# Mutating a minibinder against the CWC22 MIF4G domain

The target is the MIF4G domain of pre-mRNA-splicing factor CWC22 from Eremothecium gossypii.

Target sequence: HNHIKSVLDRLDESRINESFQELLEVNVIRGRGILASEVVREERVVRQGAVLGALVELFEDYIPELGIMVSREALLLFLKSFRGGRTKYCYGLLALLCQLCNSDVMHEIGLLQLADLLLEVPRDRAVGMLCFMLGQAGAHLMNVCRTAHDQLLARLTDMLHDGKLSPTSSNRIQELLRLRRSN

Starting binder sequence: GLRELFDRVYNGKLNIKELAEEVYKIVKEYDKNSDDLKRQIKLAEAVLNLVILYVLKDWEKAGMSPEEVERKAKKLADLTARVVKKVIKKLQ

Binding has not been measured, and every structure and outcome here is a computational prediction.

## 1. I52Y

With the starting binder as the reference, the best design so far, what does I52Y on helix 3 do?

Result: The mutation is predicted to be neutral. I52 has no stable partner, whereas Y52 rests against target R72 and L76. Neighboring binder L53 loses target L76 and L79, which may offset the gain. The reference is unchanged.

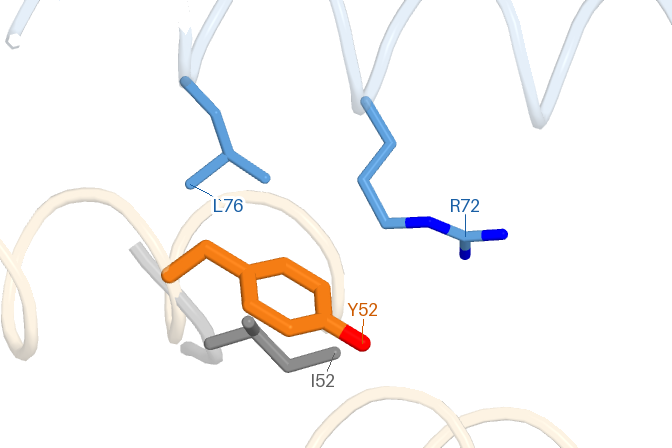
I52Y with target R72 and L76, showing the old side chain in gray, the new one in orange and target residues in blue. In every panel, a dashed line is a polar contact in that particular model; the text counts only contacts that most of the models share.

## 2. E45I+Y54E

What happens when E45I+Y54E removes one glutamate from helix 3 and adds another?

Result: The modelled interface deteriorates. I45 touches target I68 just as E45 does, but E54 loses the tyrosine's hydrogen bond to target Q113 and its packing against target L117. Binder K42 also leaves target V105. Either mutation could be responsible, and neither is kept.

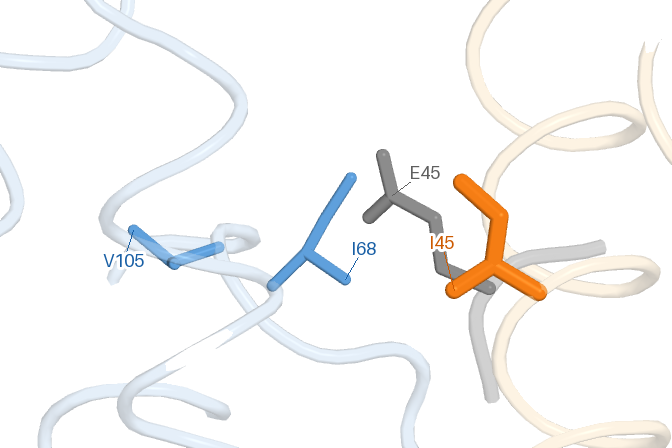
E45I with target I68 and V105.

## 3. T80W

How does the much larger side chain of T80W fare on helix 4?

Result: It is predicted to be probably deleterious and is set aside. T80 only grazes target I68 and R72, and tryptophan finds no lasting contact despite its size. The contacts offer no clear explanation.

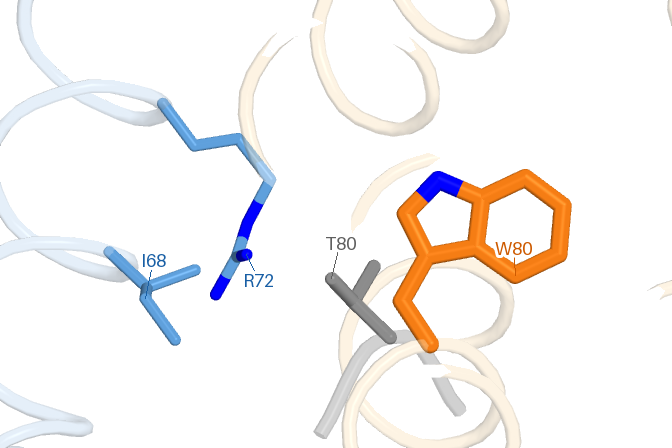
T80W with target I68 and R72.

## 4. R39E+K42G+E60D

What follows when R39E+K42G+E60D alters charged residues along helix 3?

Result: Affinity is expected to fall sharply, and the binder can no longer be placed reliably. In the reference, salt bridges join binder R39 to target D104 and E108, binder K42 to target E60, and binder E60 to target R83. The candidate puts an acid opposite acids, removes the lysine side chain and shortens the glutamate, any of which may contribute.

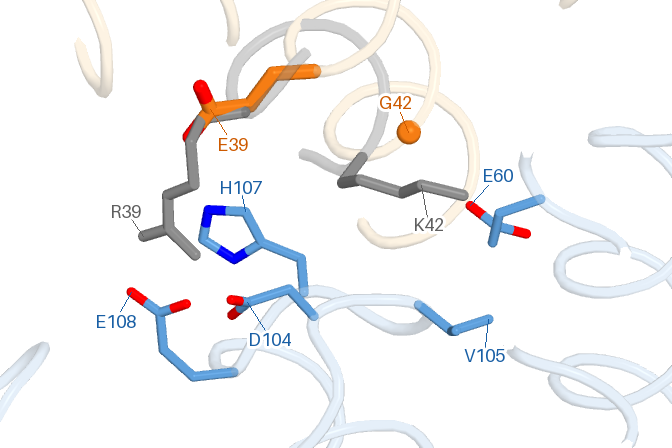
K42G and R39E with target E60, D104, V105, H107 and E108.

## 5. R39I+A46H+E60Y

How does the same helix respond to R39I+A46H+E60Y?

Result: The set is predicted to be strongly deleterious, leaving no dependable binding arrangement. Isoleucine and tyrosine cannot form the salt bridges of binder R39 and E60. Binder A46 lies just within reach of target H107 and I109, where histidine might be crowded. These effects cannot be separated.

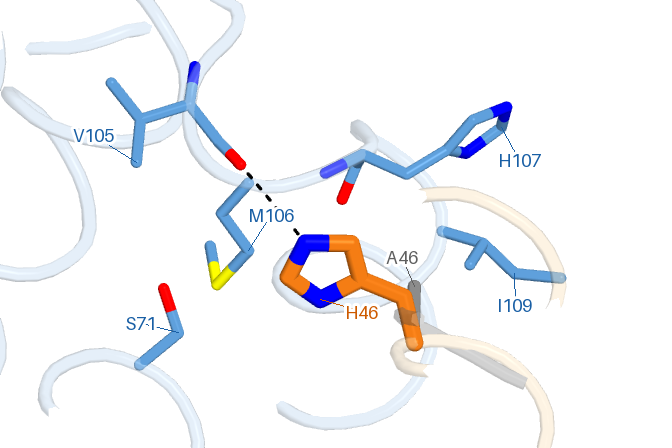
A46H with target S71, V105, M106, H107 and I109.

## 6. L43I

Does exchanging leucine for its isomer, L43I, matter on helix 3?

Result: The exchange is expected to reduce affinity. L43 lies against target H107 and I109, while I43 keeps only H107, and binder R39 loses its hydrogen bond to that histidine. Both isomers are hydrophobic, so shape is the likely cause: isoleucine branches closer to the backbone.

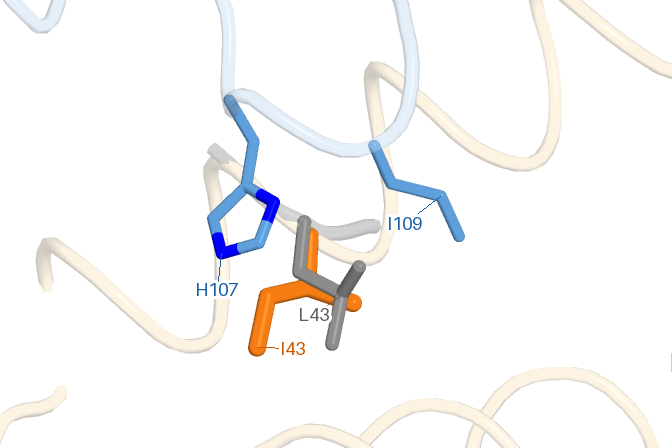
L43I with target H107 and I109.

## 7. K42Y+K85Y

What comes of turning two lysines into tyrosines with K42Y+K85Y?

Result: The modelled interface deteriorates severely, and the binder's position becomes uncertain. In the reference, K42 pairs with target E60 and hydrogen bonds to the backbone of target V105, while K85 on helix 4 merely brushes target E65. That makes K42Y the likelier cause, though it is not tested alone.

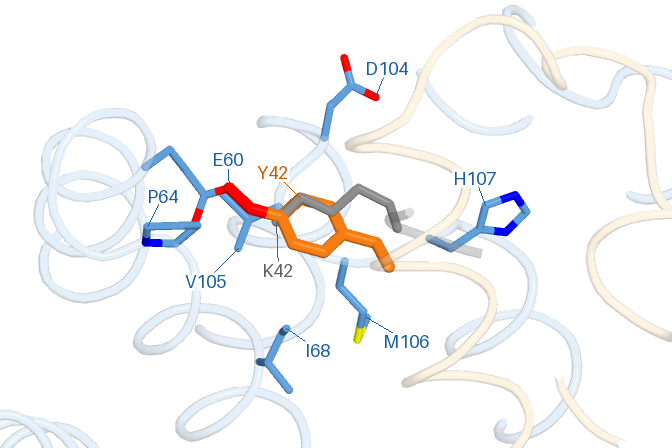
K42Y with nearby target residues, including E60, D104, V105 and H107.

## 8. K42S+L43Q+K85H

What is the effect of the polar replacements K42S+L43Q+K85H?

Result: They are expected to reduce affinity greatly, and no trustworthy complex emerges. Serine lacks the charge and length that let K42 pair with target E60, and glutamine is plausibly a poorer partner than leucine for target I109. The share of each mutation is unknown.

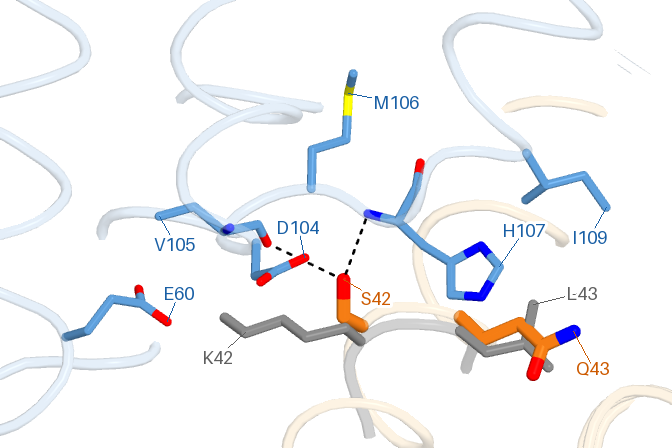
K42S and L43Q with target E60, D104, V105, M106, H107 and I109.

## 9. L43F+K57F+A77S

How does L43F+K57F+A77S compare with the reference, still the starting binder?

Result: The combination is predicted to be neutral and is not adopted. F43 keeps both target H107 and I109. F57 gives up a salt bridge to target E120 to lean on target R83, and S77 hydrogen bonds to target R72, which alanine simply touches. Gains and losses may cancel.

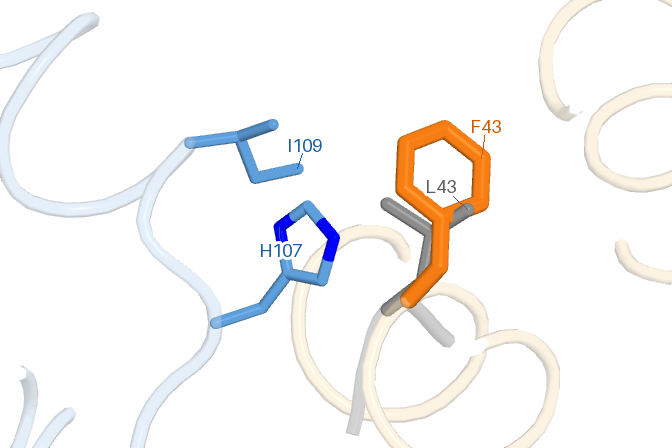
L43F with target H107 and I109.

## 10. I52Y+K57D

What if I52Y comes with a charge reversal further along helix 3, as I52Y+K57D?

Result: The modelled interface improves, and this candidate becomes the reference. Unlike I52, Y52 engages target R72 and hydrogen bonds to target E73. D57 trades the lysine's salt bridge to target E120 for one to target R83, and also touches target L79. Since I52Y alone is neutral, the gain appears to need K57D, by itself or together with the tyrosine.

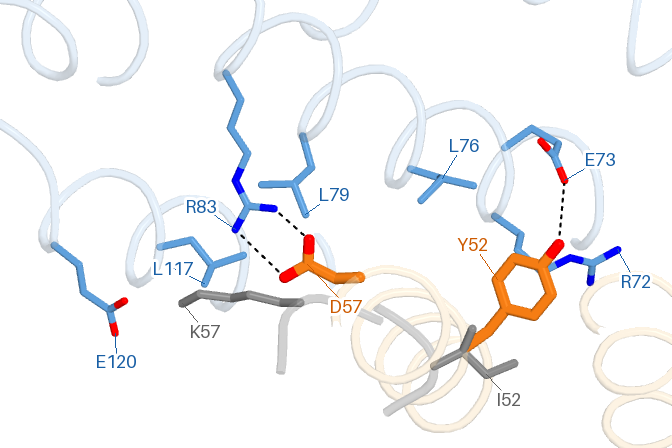
K57D and I52Y with target R72, E73, L76, L79, R83, L117 and E120.

## 11. R8K+L43A+N49I

How does the new reference take R8K+L43A+N49I?

Result: A large loss of affinity is expected. A43 still meets target H107 but falls short of target I109. I49 stays against target R72, yet cannot make the asparagine's hydrogen bond to the backbone of target I68. Binder position 8, on helix 1, has no steady partner either way, so suspicion falls on the other two mutations.

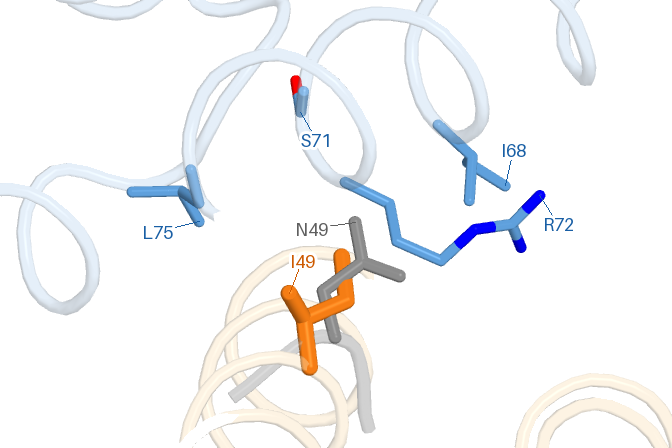
N49I with target I68, S71, R72 and L75.

## 12. E45I

What does E45I do on its own?

Result: It is predicted to be deleterious. Both side chains contact target I68, but binder K42 shifts its hydrogen bond from the backbone of target V105 to that of target D104, as in candidate 2. One possibility is that E45, a helical turn from K42, helps orient the lysine. A hydrophobic neighbor does not always call for a hydrophobic residue.

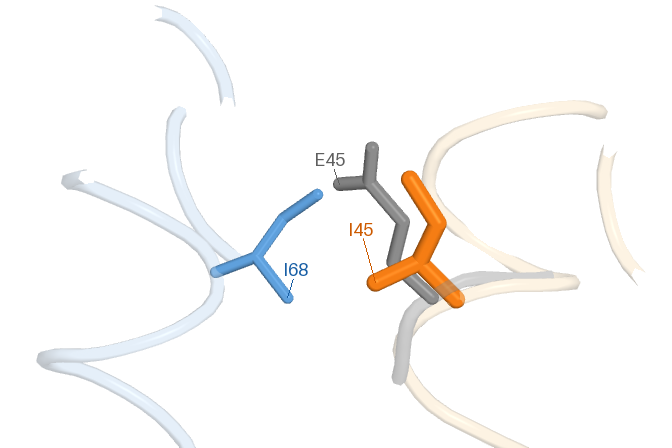
E45I with target I68.

## 13. K42N+E45F+L56M

Where does K42N+E45F+L56M, all on helix 3, leave the design?

Result: The modelled interface deteriorates. N42 hydrogen bonds to the backbone of target D104 but loses the lysine's hold on target E60 and V105. F45 and M56 retain target I68 and L76, respectively. Binder K38 takes over the salt bridge to target E60, which might explain why the decline is milder than in other candidates lacking K42.

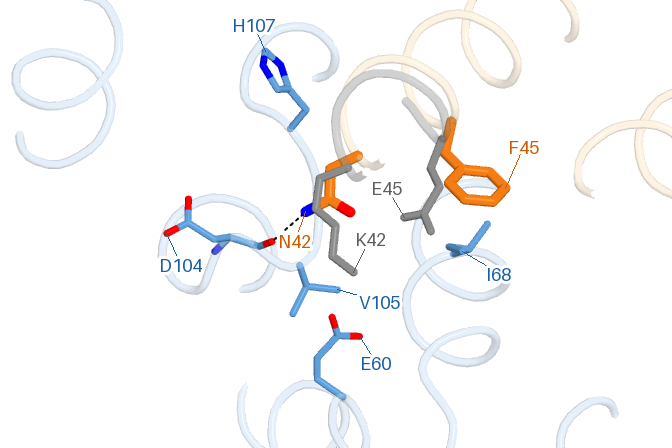
K42N and E45F with target E60, I68, D104, V105 and H107.

## 14. Y30H+L56F

Do the new rings of Y30H+L56F shift the prediction?

Result: Expected affinity is about the same, so the reference stays. On helix 2, H30 only skims target H107, against which Y30 packs. F56 keeps target L76 and extends to target K80, perhaps making up the difference.

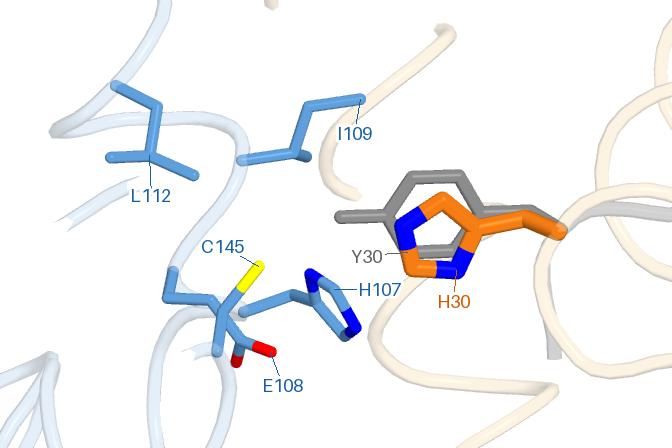
Y30H with target H107, E108, I109, L112 and C145.

## 15. Y52Q+A77D

What happens when Y52Q+A77D places an amide on helix 3 and an acid on helix 4?

Result: The pair is expected to reduce affinity. Q52 hydrogen bonds to target R72, and D77 forms a salt bridge with that arginine, which A77 hardly reaches. However, the tyrosine's packing and its bond to target E73 vanish, and binder R39 loses target D104. The new salt bridge apparently does not cover these costs.

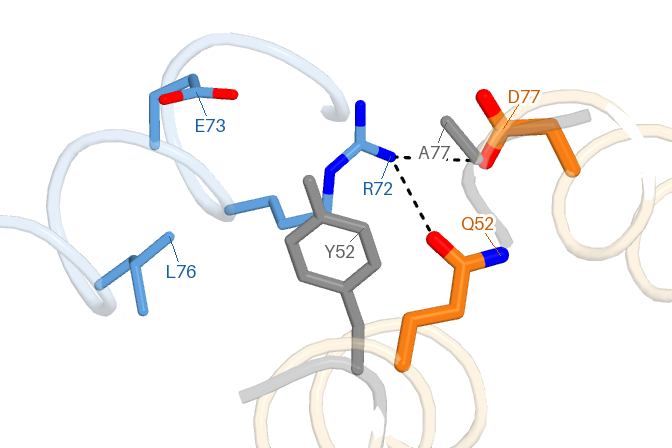
Y52Q and A77D with target R72, E73 and L76.

## 16. Y52E

How does an acid at binder position 52, Y52E, compare with tyrosine?

Result: It is predicted to be beneficial and joins the reference. E52 gives up the hydrogen bond to target E73 but still lies along target R72, now with a salt bridge. Combining packing with complementary charge is a plausible reason for the gain.

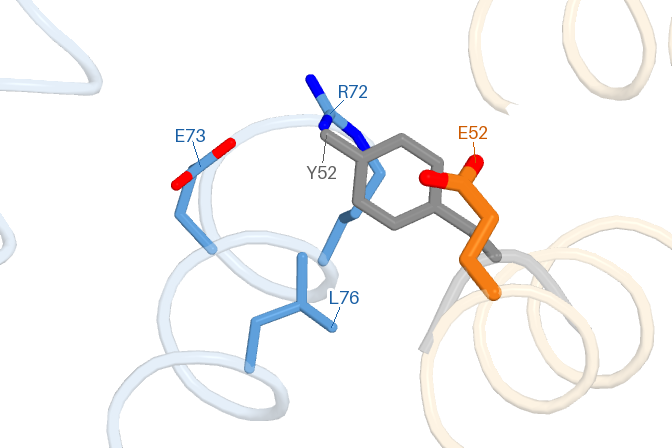
Y52E with target R72, E73 and L76.

## 17. D31H+E52Y+L53A

What does D31H+E52Y+L53A do, restoring the tyrosine alongside two other mutations?

Result: The modelled interface improves greatly, and all three mutations are carried forward. On helix 2, H31 hydrogen bonds to target H107, whereas D31 has no regular partner. A53 sits against target L75 and L76, where leucine meets L76 and L79, and binder L50 now reaches target L75, suggesting that helix 3 settles closer. Y52 exchanges the salt bridge to target R72 for its earlier bond to target E73. Because that undoes a favorable mutation, D31H, L53A or both probably drive the gain, though neither is isolated.

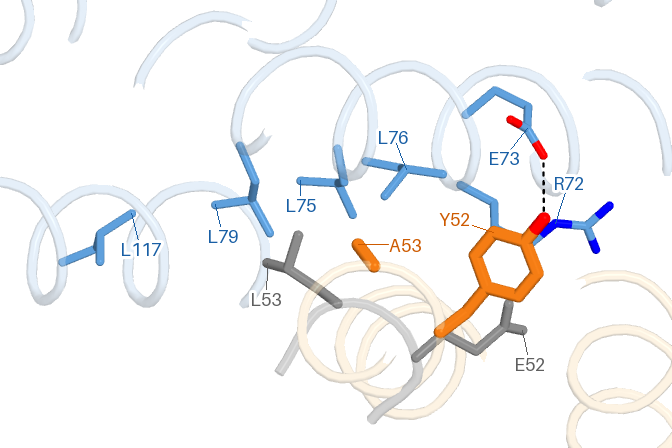
L53A and E52Y with target R72, E73, L75, L76, L79 and L117.

## 18. L43M+R71K

What difference do the conservative mutations L43M+R71K make?

Result: They are predicted to be neutral and are not retained. Flexible, hydrophobic M43 spans target H107 and I109 as leucine does. Binder position 71, on helix 4, makes no persistent target contact with either side chain.

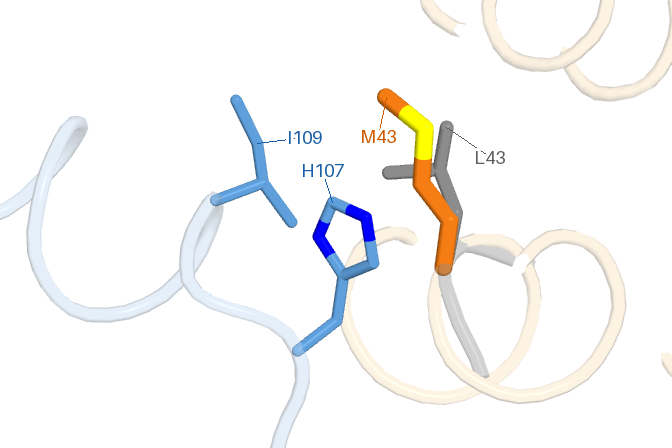
L43M with target H107 and I109.

## The final design

Candidate 17 is the best overall, differing from the start by D31H+I52Y+L53A+K57D. Its interface is modelled with confidence and is predicted to be far better than the starting one.

Final binder sequence: GLRELFDRVYNGKLNIKELAEEVYKIVKEYHKNSDDLKRQIKLAEAVLNLVYAYVLDDWEKAGMSPEEVERKAKKLADLTARVVKKVIKKLQ

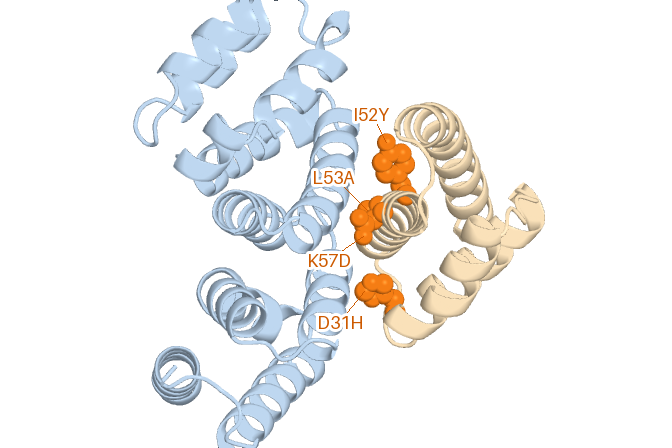
The final complex, with the target in pale blue, the binder in pale orange and side chains that differ from the start as orange spheres.

## What this target wants from a binder

The predictions favor an interface carried by binder helix 3, with opposite charges at its two ends. At one end, long basic side chains, R39 and K42, meet target D104, E108 and E60. At the other, binder acids D57 and E60 face target R83, with the glutamate also reaching target K80.

Between them, binder position 43 favors a hydrophobic side chain that reaches both target H107 and I109: leucine does, and methionine and phenylalanine appear tolerated. Binder L50, a small A53, Y54 and L56 cover the surface around target L75, L76, L79 and Q113, while binder N49 bonds to the backbone of target I68. At binder position 52, tyrosine and glutamate both pack along target R72. Glutamate is favored in the direct comparison but is untested beside H31 and A53. From helix 2, Y30 and H31 engage target H107.

The predictions argue against isoleucine at binder positions 43 and 45, and probably tryptophan at 80. Every candidate that replaces binder R39, K42, A46, N49 or Y54, or puts alanine or glutamine at 43, also fares worse. Those mutations always come with others, so the case against each is suggestive rather than separate proof.